Nanobody mutations against a Flavobacteriaceae gliding motility-associated protein

The target is a gliding motility-associated C-terminal domain-containing protein from Flavobacteriaceae.

Target sequence: DNDGIPDYLDTDETVTIYNEFTPNGDGDNDTFYIEFIERYPNNNLEIYNRWGNLIYSKKGYDNTFKGVSNGRLNIDENSKLPVGTYFYVLDLGESGKEPLKGWLYINR

Starting nanobody, numbered sequentially along the chain: QVQLQESGGGLVQPGGSLRLSCAASGSTVPIDFFGWYRQPPGKQREWVATISLGGVAFYADSVKGRFAISRDNAKNTVYLQMNDLKPEDTAVYYCNAQAGSRTSWGQGTQVTVSS

Here is the predicted structure of the unmutated complex.
């Protein structure tokens, strides 16, 4: 990878995961974008911080993660996740197939 | 930048054990995530395990209960204890390290499980 935008899947090209985004509201790269995720309506996305804490989870992920935790209560601006590296686990909902895993970099 | 060196691979009989090590150099800060991947003969590279800076580990279903990932943050080193090895565990094992937006890969160490 030569530009910081990973674009790879395992052997069965199912989705394309863009693992860096800038959720700063400028309309450009504001979400964790997974191309073709709409083909897998029963998917489940989990995102963990560098300490291993689950900070985001969504069944039926639809490209709406903007770097705001949904595992924490009533913290508006403190719900914005810091710049840094996170680990994602994406289960596409297909029997017999392991979830996809990888790094996610949030930059602002 | 960050350079990774794996060690500990080799030939082992089914049911045996090996411990892989991977030392990171060129970074004065802790690595956010270490991971182990493997590439079996004639197949694509596949994920094995990941460990966070906080020591929380994630495993592929095929290795759960048999493999244990750990890290020594002071040494910037990640380990993979592989127990109850099976012929299908035969692969080149790669460590990787994620620090910020940068991913670094090691050169790989061969693990062969065969009688």
């Amino acid at each position: 990878d030569n530009d910081g935008i990973p674009d790879y899947l395992d052997t069965d090209e199912t989705v394309t995961i863009y693992n860096e985004f800038t959720p700063n509201g400028d309309g450009d790269n504001d979400t964790f974008y997974i191309e073709f995720i709409e083909r897998y309506p029963n998917n489940n996305l989990e995102i963990y911080n560098r300490w291993g804490n689950l900070i985001y989870s969504k069944k039926g992920y639809d490209n709406t993660f903007k770097g705001v935790s949904n595992g924490r209560l009533n913290i508006d601006e403190n719900s914005k996740l810091p710049v840094g590296t996170y680990f994602y686990v994406l289960d596409l909902g297909e029997s017999g197939k392991e979830p996809l895993k990888g790094w996610l970099y949030i930059n602002r | 930048q960050v350079q990774l060196q794996e060690s500990g691979g080799g030939l082992v009989q089914p049911g045996g054990s090996l411990r892989l090590s991977c030392a990171a150099s060129g970074s004065t800060v802790p690595i956010d995530f270490f991971g182990w991947y493997r590439q079996p003969p004639g197949k694509q590279r596949e994920w094995v395990a990941t460990i966070s800076l906080g020591g929380v580990a994630f495993y592929a279903d095929s290795v759960k209960g048999r493999f244990a990932i750990s890290r020594d943050n002071a040494k910037n080193t990640v380990y993979l204890q592989m127990n109850d090895l099976k012929p299908e565990d035969t692969a080149v094992y790669y460590c990787n390290a994620q620090a910020g937006s940068r991913t670094s890969w090691g050169q790989g160490t061969q693990v062969t499980v065969s009688s």

All structures and binding changes here are computer predictions, not lab measurements.

Should the binder carry Pro30Asp + Leu53Phe + Gly54Tyr + Ser101Tyr, its predicted affinity falls sharply. Originally, binder Leu53 lies against the target's Arg50 and Trp51, with Pro30 and Gly54 grazing that loop, while binder Ser101 touches target Tyr105. The mutant has no reliable placement, and no single mutation can be blamed. The starting sequence remains the working design.

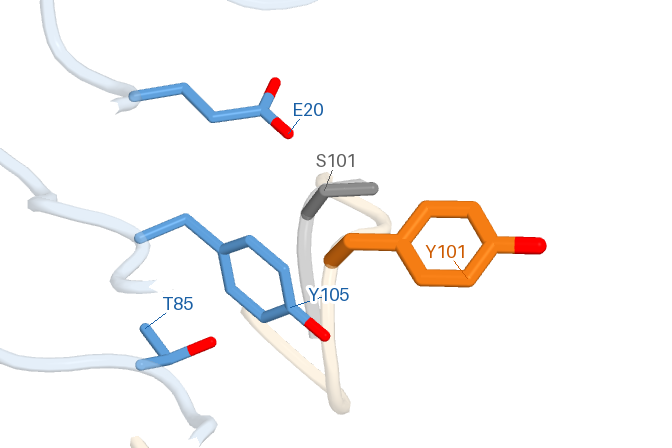
Ser101Tyr near target Glu20, Thr85 and Tyr105, with the old side chain gray, the new one orange and target residues blue. The close-ups each come from a single predicted structure, whose polar contacts are dashed; the text follows the consensus of the predictions, so the two can differ.

Phe33Met appears detrimental to predicted binding. Phe33, in the binder's CDR1, contacts the target's Arg50, Thr85, Tyr86, Phe87 and Trp103. Methionine is hydrophobic too, but gives no dependable pose, so the flat, rigid ring probably matters. Phe33 stays.

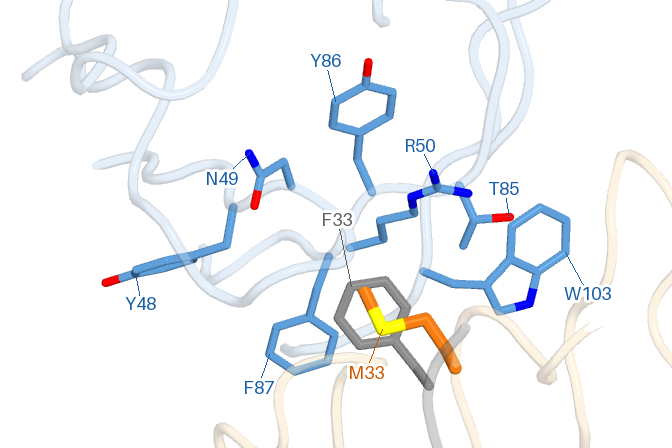
Phe33Met with target Arg50, Thr85, Tyr86, Phe87 and Trp103.

Note that Leu53Glu + Ser101Gly is expected to weaken the complex greatly. One mutation puts a charge against target Arg50 and Trp51, and the other removes the side chain touching target Tyr105. The mutant cannot be placed with certainty and is dropped.

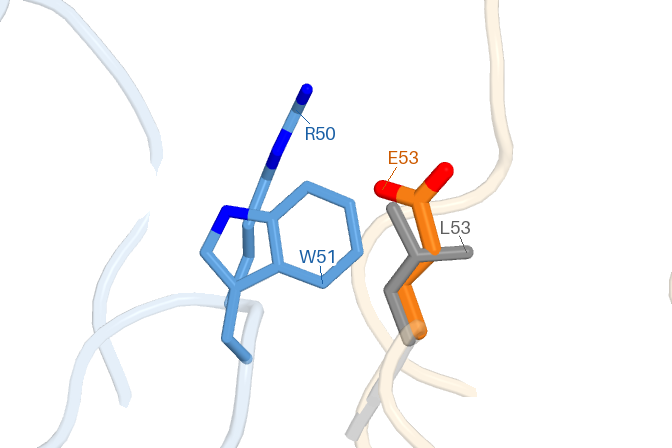
Leu53Glu beside target Arg50 and Trp51.

With Leu53Glu alone in place, modelled binding is much weaker than for the working design, again without a trustworthy pose. This CDR2 mutation is therefore enough to do the damage. Glutamate might look like a partner for target Arg50, but the tryptophan ring and the arginine's aliphatic stem seem to prefer a nonpolar neighbor. Leu53 is retained.

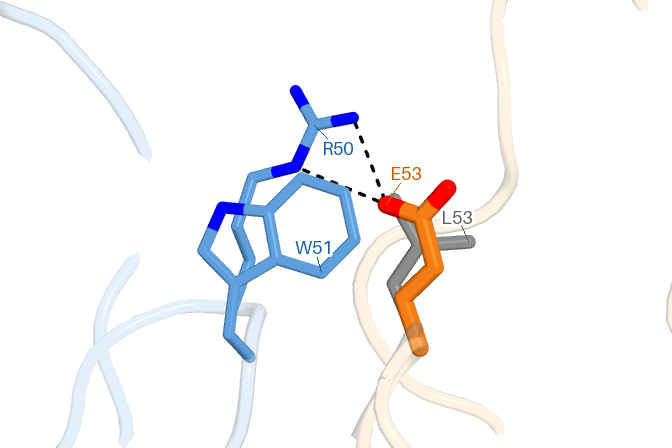
Leu53Glu on its own, with target Arg50 and Trp51.

It would seem that Phe58Trp leaves predicted affinity higher. This CDR2 residue keeps its contacts with the target's Tyr48 and Phe87 and now reaches target Gly52 as well. The larger ring presumably covers more of that aromatic patch. This becomes the working design.

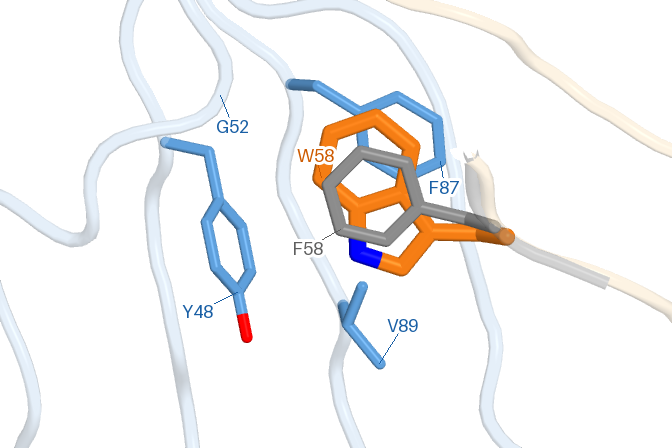
Phe58Trp with target Tyr48, Gly52, Phe87 and Val89.

Should the binder carry Thr50Glu + Val56Arg + Gln98Ile + Thr103Glu, its affinity is predicted to rise. In CDR2, Glu50 touches target Phe87 as threonine did. Arg56 keeps valine's contact with target Gly52, adds a hydrogen bond to its backbone and extends to target Tyr48. In CDR3, Ile98 stays against target Trp103 but gives up glutamine's hydrogen bond to it and the contact with target Thr85. Binder Glu103 meets that tryptophan more fully than threonine did. The arginine's reach is a plausible contributor, but the credit is shared, and all four are carried forward.

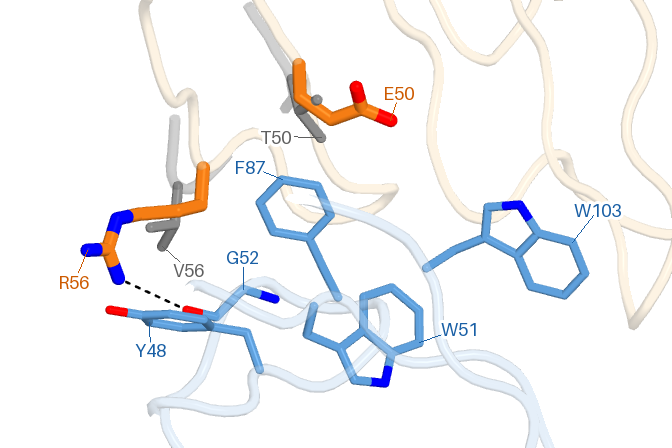
Val56Arg + Thr50Glu with target Tyr48, Trp51, Gly52, Phe87 and Trp103.

Phe33His + Glu103Asn appears highly detrimental to computed binding. Histidine puts a smaller, more polar ring where phenylalanine meets the target's Arg50 and Thr85 to Phe87, while asparagine shortens a side chain resting on target Trp103. No convincing pose emerges. The methionine result makes position 33 a suspect, though it is not isolated here. Neither mutation is kept.

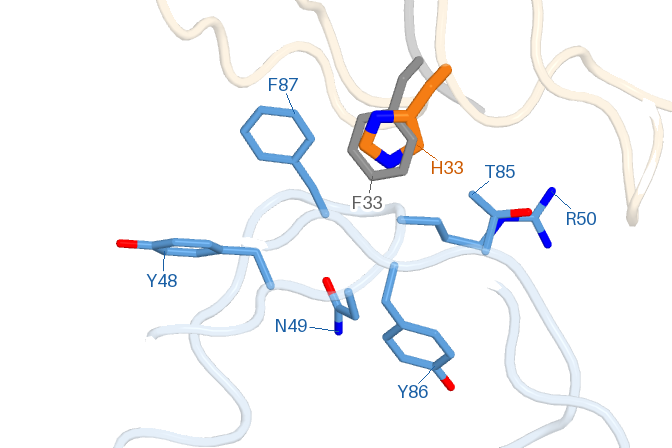
Phe33His with target Arg50, Thr85, Tyr86 and Phe87.

Note that Ser52Ala is expected to weaken the complex severely. Ser52, in the binder's CDR2, hydrogen bonds to the backbone of target Trp51, and the mutant has no reliable pose. Alanine removes the hydroxyl and is probably too small to offer another contact in exchange. It is discarded.

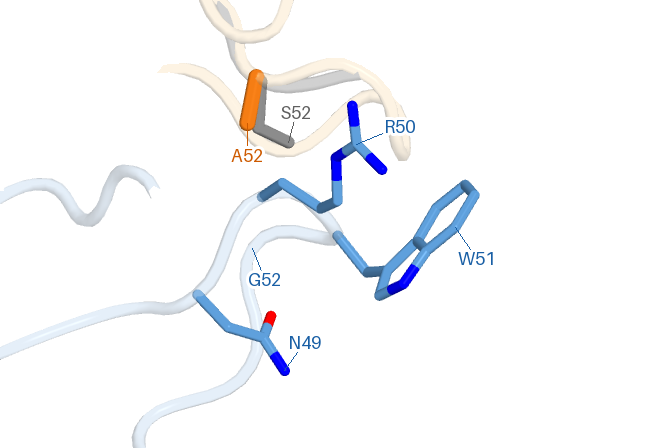
Ser52Ala laid onto the earlier design's pose, with target Asn49, Arg50, Trp51 and Gly52.

With Glu103Tyr in place, predicted binding is weaker than for the working design. The glutamate rests on target Trp103, whereas tyrosine finds no lasting partner, and binder Asp32 loses its contact with target Thr85. New hydrogen bonds, from binder Glu50 to target Trp103 and from binder Ser52 to the target's Gly52 backbone, evidently do not compensate. Glu103 stays.

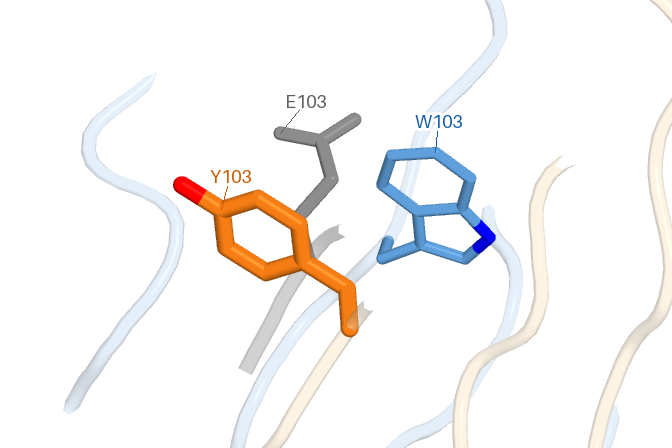
Glu103Tyr with target Trp103.

It would seem that Asp32Phe + Phe33Trp + Ile98Leu + Gly100Asp leaves modelled affinity lower. The binder docks differently, losing Asp32's salt bridge to target Arg50 and Gly100's backbone hydrogen bond to target Thr85. Its Phe32 now sits on target Phe87, Trp33 moves to target Val89, Pro99 and Lys101, and Leu98 trades target Trp103 for Lys101. The extra aromatic bulk does not simply reinforce the old interface, and the set is dropped.

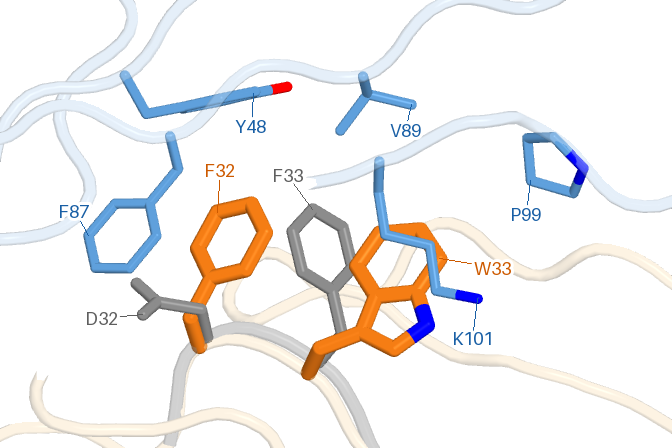
Phe33Trp + Asp32Phe with target Tyr48, Phe87, Val89, Pro99 and Lys101, the old binder laid onto the new pose.

Should the binder carry Pro30Leu + Arg56Val + Ile98Tyr + Glu103Leu, its predicted affinity falls. Valine at 56 still touches target Gly52 but loses the hydrogen bond and the reach to target Tyr48. Binder Leu30 only skims target Arg50, as proline did. Binder Tyr98 adds target Thr85, and both it and Leu103 contact target Trp103, as do binder Phe33, Tyr37 and Glu50. Losing the arginine may outweigh these gains, although this mutant cannot prove it. The working design is unchanged.

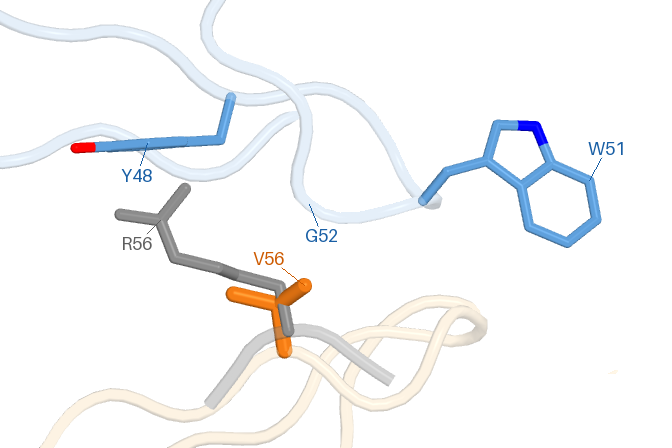
Arg56Val with target Tyr48, Trp51 and Gly52.

Ser52Leu + Leu53Phe appears beneficial to predicted binding. Binder Leu52 gives up serine's hydrogen bond but reaches target Phe87, a hydrophobic replacement that alanine was presumably too short to make. Binder Phe53 preserves the backbone hydrogen bond to target Arg50 and lays a ring against Arg50 and Trp51. Elsewhere, binder Asp32 gains a hydrogen bond to target Thr85 and keeps its salt bridge despite looser packing with Arg50. Binder Phe33 picks up target Trp103, and Trp58 picks up target Val89. The pair joins the working design, their separate contributions unknown.

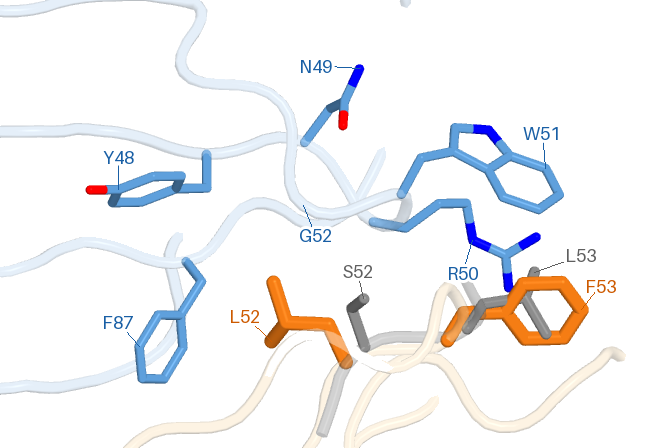
Ser52Leu + Leu53Phe with target Tyr48, Arg50, Trp51, Gly52 and Phe87.

Note that Leu52Tyr is expected to weaken the complex drastically. Leucine's contact with target Phe87 gives way to a mutant with no settled pose. Tyrosine is probably too long and rigid for this space, so Leu52 stays.

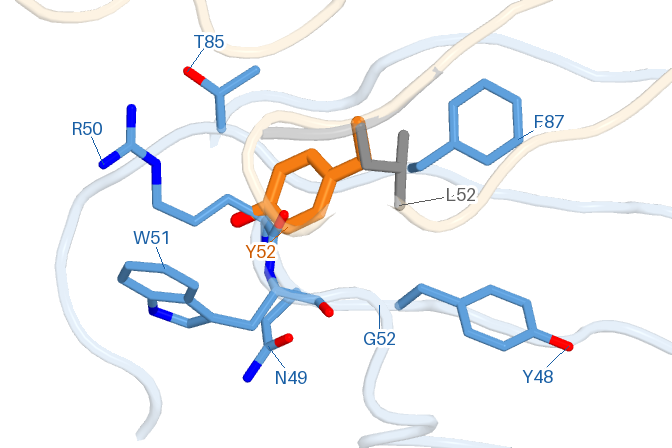
Leu52Tyr laid onto the earlier design's pose, with target Tyr48, Arg50, Trp51 and Phe87.

With Asp32Val + Trp58Phe + Ile98Val + Ser101Glu in place, computed binding is far weaker than for the working design. The pose changes, and binder residue 32 exchanges its polar bonds to target Arg50 and Thr85 for contact with target Tyr48 and Phe87. Binder Phe58 leaves that aromatic patch for target Asp91 and Pro99, Val98 touches target Phe87 and Trp103, and Glu101 shifts from target Tyr105 to Thr85. None is carried forward.

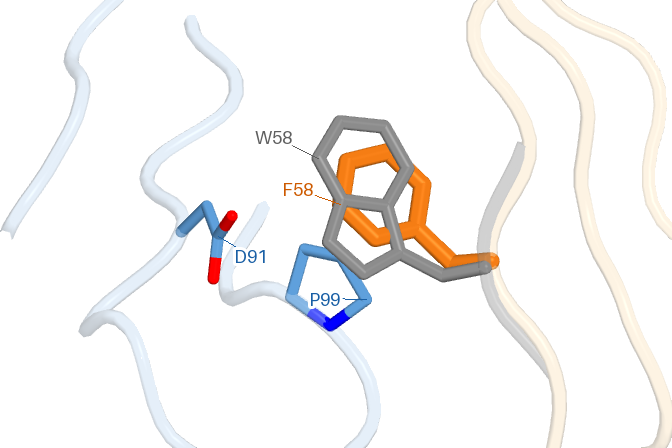
Trp58Phe with target Asp91 and Pro99, the old binder laid onto the new pose.

It would seem that Asp32Thr + Gly54Leu leaves predicted affinity much lower. The binder again repositions, with Thr32 on target Phe87 and Leu54 making no consistent contact. Both original residues held target Arg50, Asp32 by its charge and Gly54 by a backbone hydrogen bond. Threonine cannot form the salt bridge, and leucine may distort the CDR2 turn. Both are discarded.

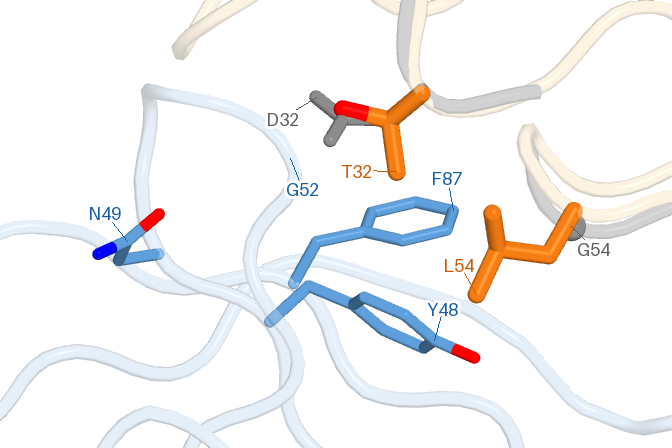
Asp32Thr + Gly54Leu with target Tyr48, Asn49, Gly52 and Phe87, the old binder laid onto the new pose.

Should the binder carry Arg102Lys, its predicted affinity holds about steady. This CDR3 arginine only brushes target Trp103, and lysine makes no persistent contact, so there is little to lose. The working design keeps arginine.

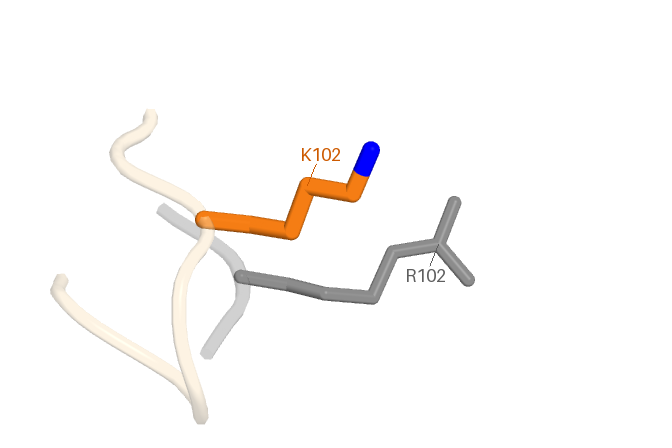
Arg102Lys, with no target residue close enough to be drawn.

Asp32Ile + Leu52Met + Phe53Gln + Ser101Thr appears detrimental to modelled binding. In a shifted pose, binder Ile32 lies on target Tyr48, Gly52 and Phe87, Met52 moves to target Tyr48 and Val89, and Thr101 moves to target Thr85. Binder Gln53 loses phenylalanine's hold on target Arg50 and Trp51. Every mutant lacking Asp32 docks differently, which suggests it sets the register, though it is never changed alone. This set is dropped.

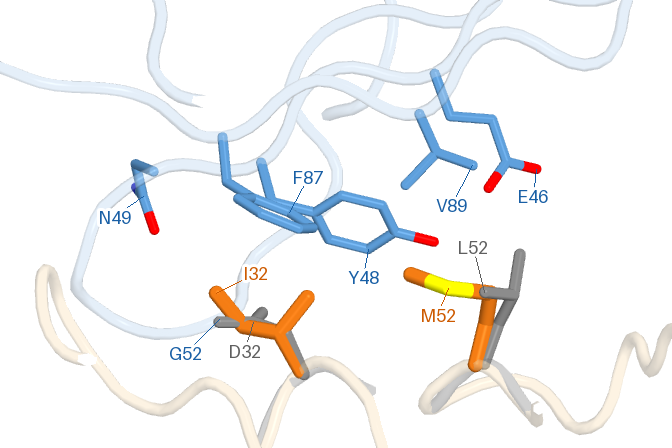
Asp32Ile + Leu52Met with target Tyr48, Gly52, Phe87 and Val89, the old binder laid onto the new pose.

Note that Phe53Trp is expected to leave the complex about as strong as before. Tryptophan makes the same backbone hydrogen bond and side chain contacts at target Arg50 and Trp51, so the larger ring fits without finding a new partner. Phe53 stays.

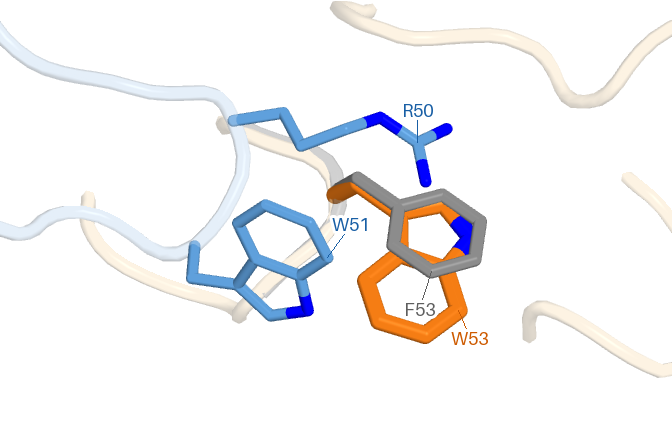
Phe53Trp with target Arg50 and Trp51.

The best design overall carries Thr50Glu + Ser52Leu + Leu53Phe + Val56Arg + Phe58Trp + Gln98Ile + Thr103Glu. It has a confidently modelled interface and is predicted to bind far better than the starting nanobody.

Final sequence: QVQLQESGGGLVQPGGSLRLSCAASGSTVPIDFFGWYRQPPGKQREWVAEILFGGRAWYADSVKGRFAISRDNAKNTVYLQMNDLKPEDTAVYYCNAIAGSRESWGQGTQVTVSS

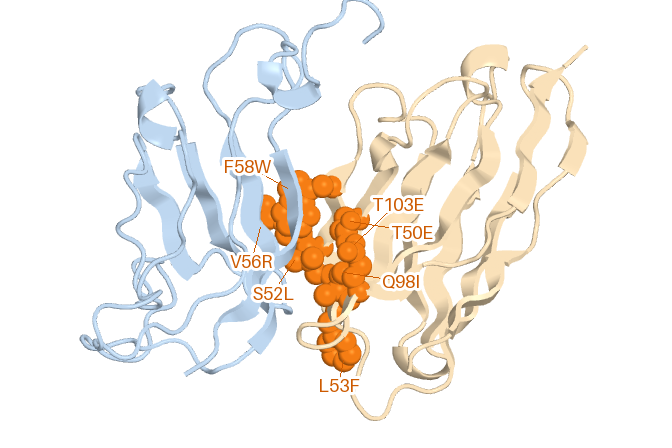
The whole final complex, with the target pale blue, the binder pale orange and side chains that differ from the start as orange spheres.

The predictions favor a binder that grips the target's Arg50 to Gly52 loop while covering the neighboring strand residues Tyr48, Phe87 and Trp103. At the loop, that means binder Asp32 for the salt bridge, glycine at 54, and a nonpolar residue at 53, where phenylalanine and tryptophan do equally well. Over the strands, they favor phenylalanine at binder position 33 and tryptophan at 58. Leucine at 52, arginine at 56, isoleucine at 98 and glutamates at 50 and 103 complete the surface, though each is supported only as part of a group.

On the binder, the predictions argue against methionine at 33, glutamate at 53, tyrosine at 103, and alanine or tyrosine at 52, where a side chain seems to need either a hydrogen bond or a well-sized hydrophobic contact. Combinations that remove Asp32 are also disfavored, since each shifts the pose and lowers predicted binding.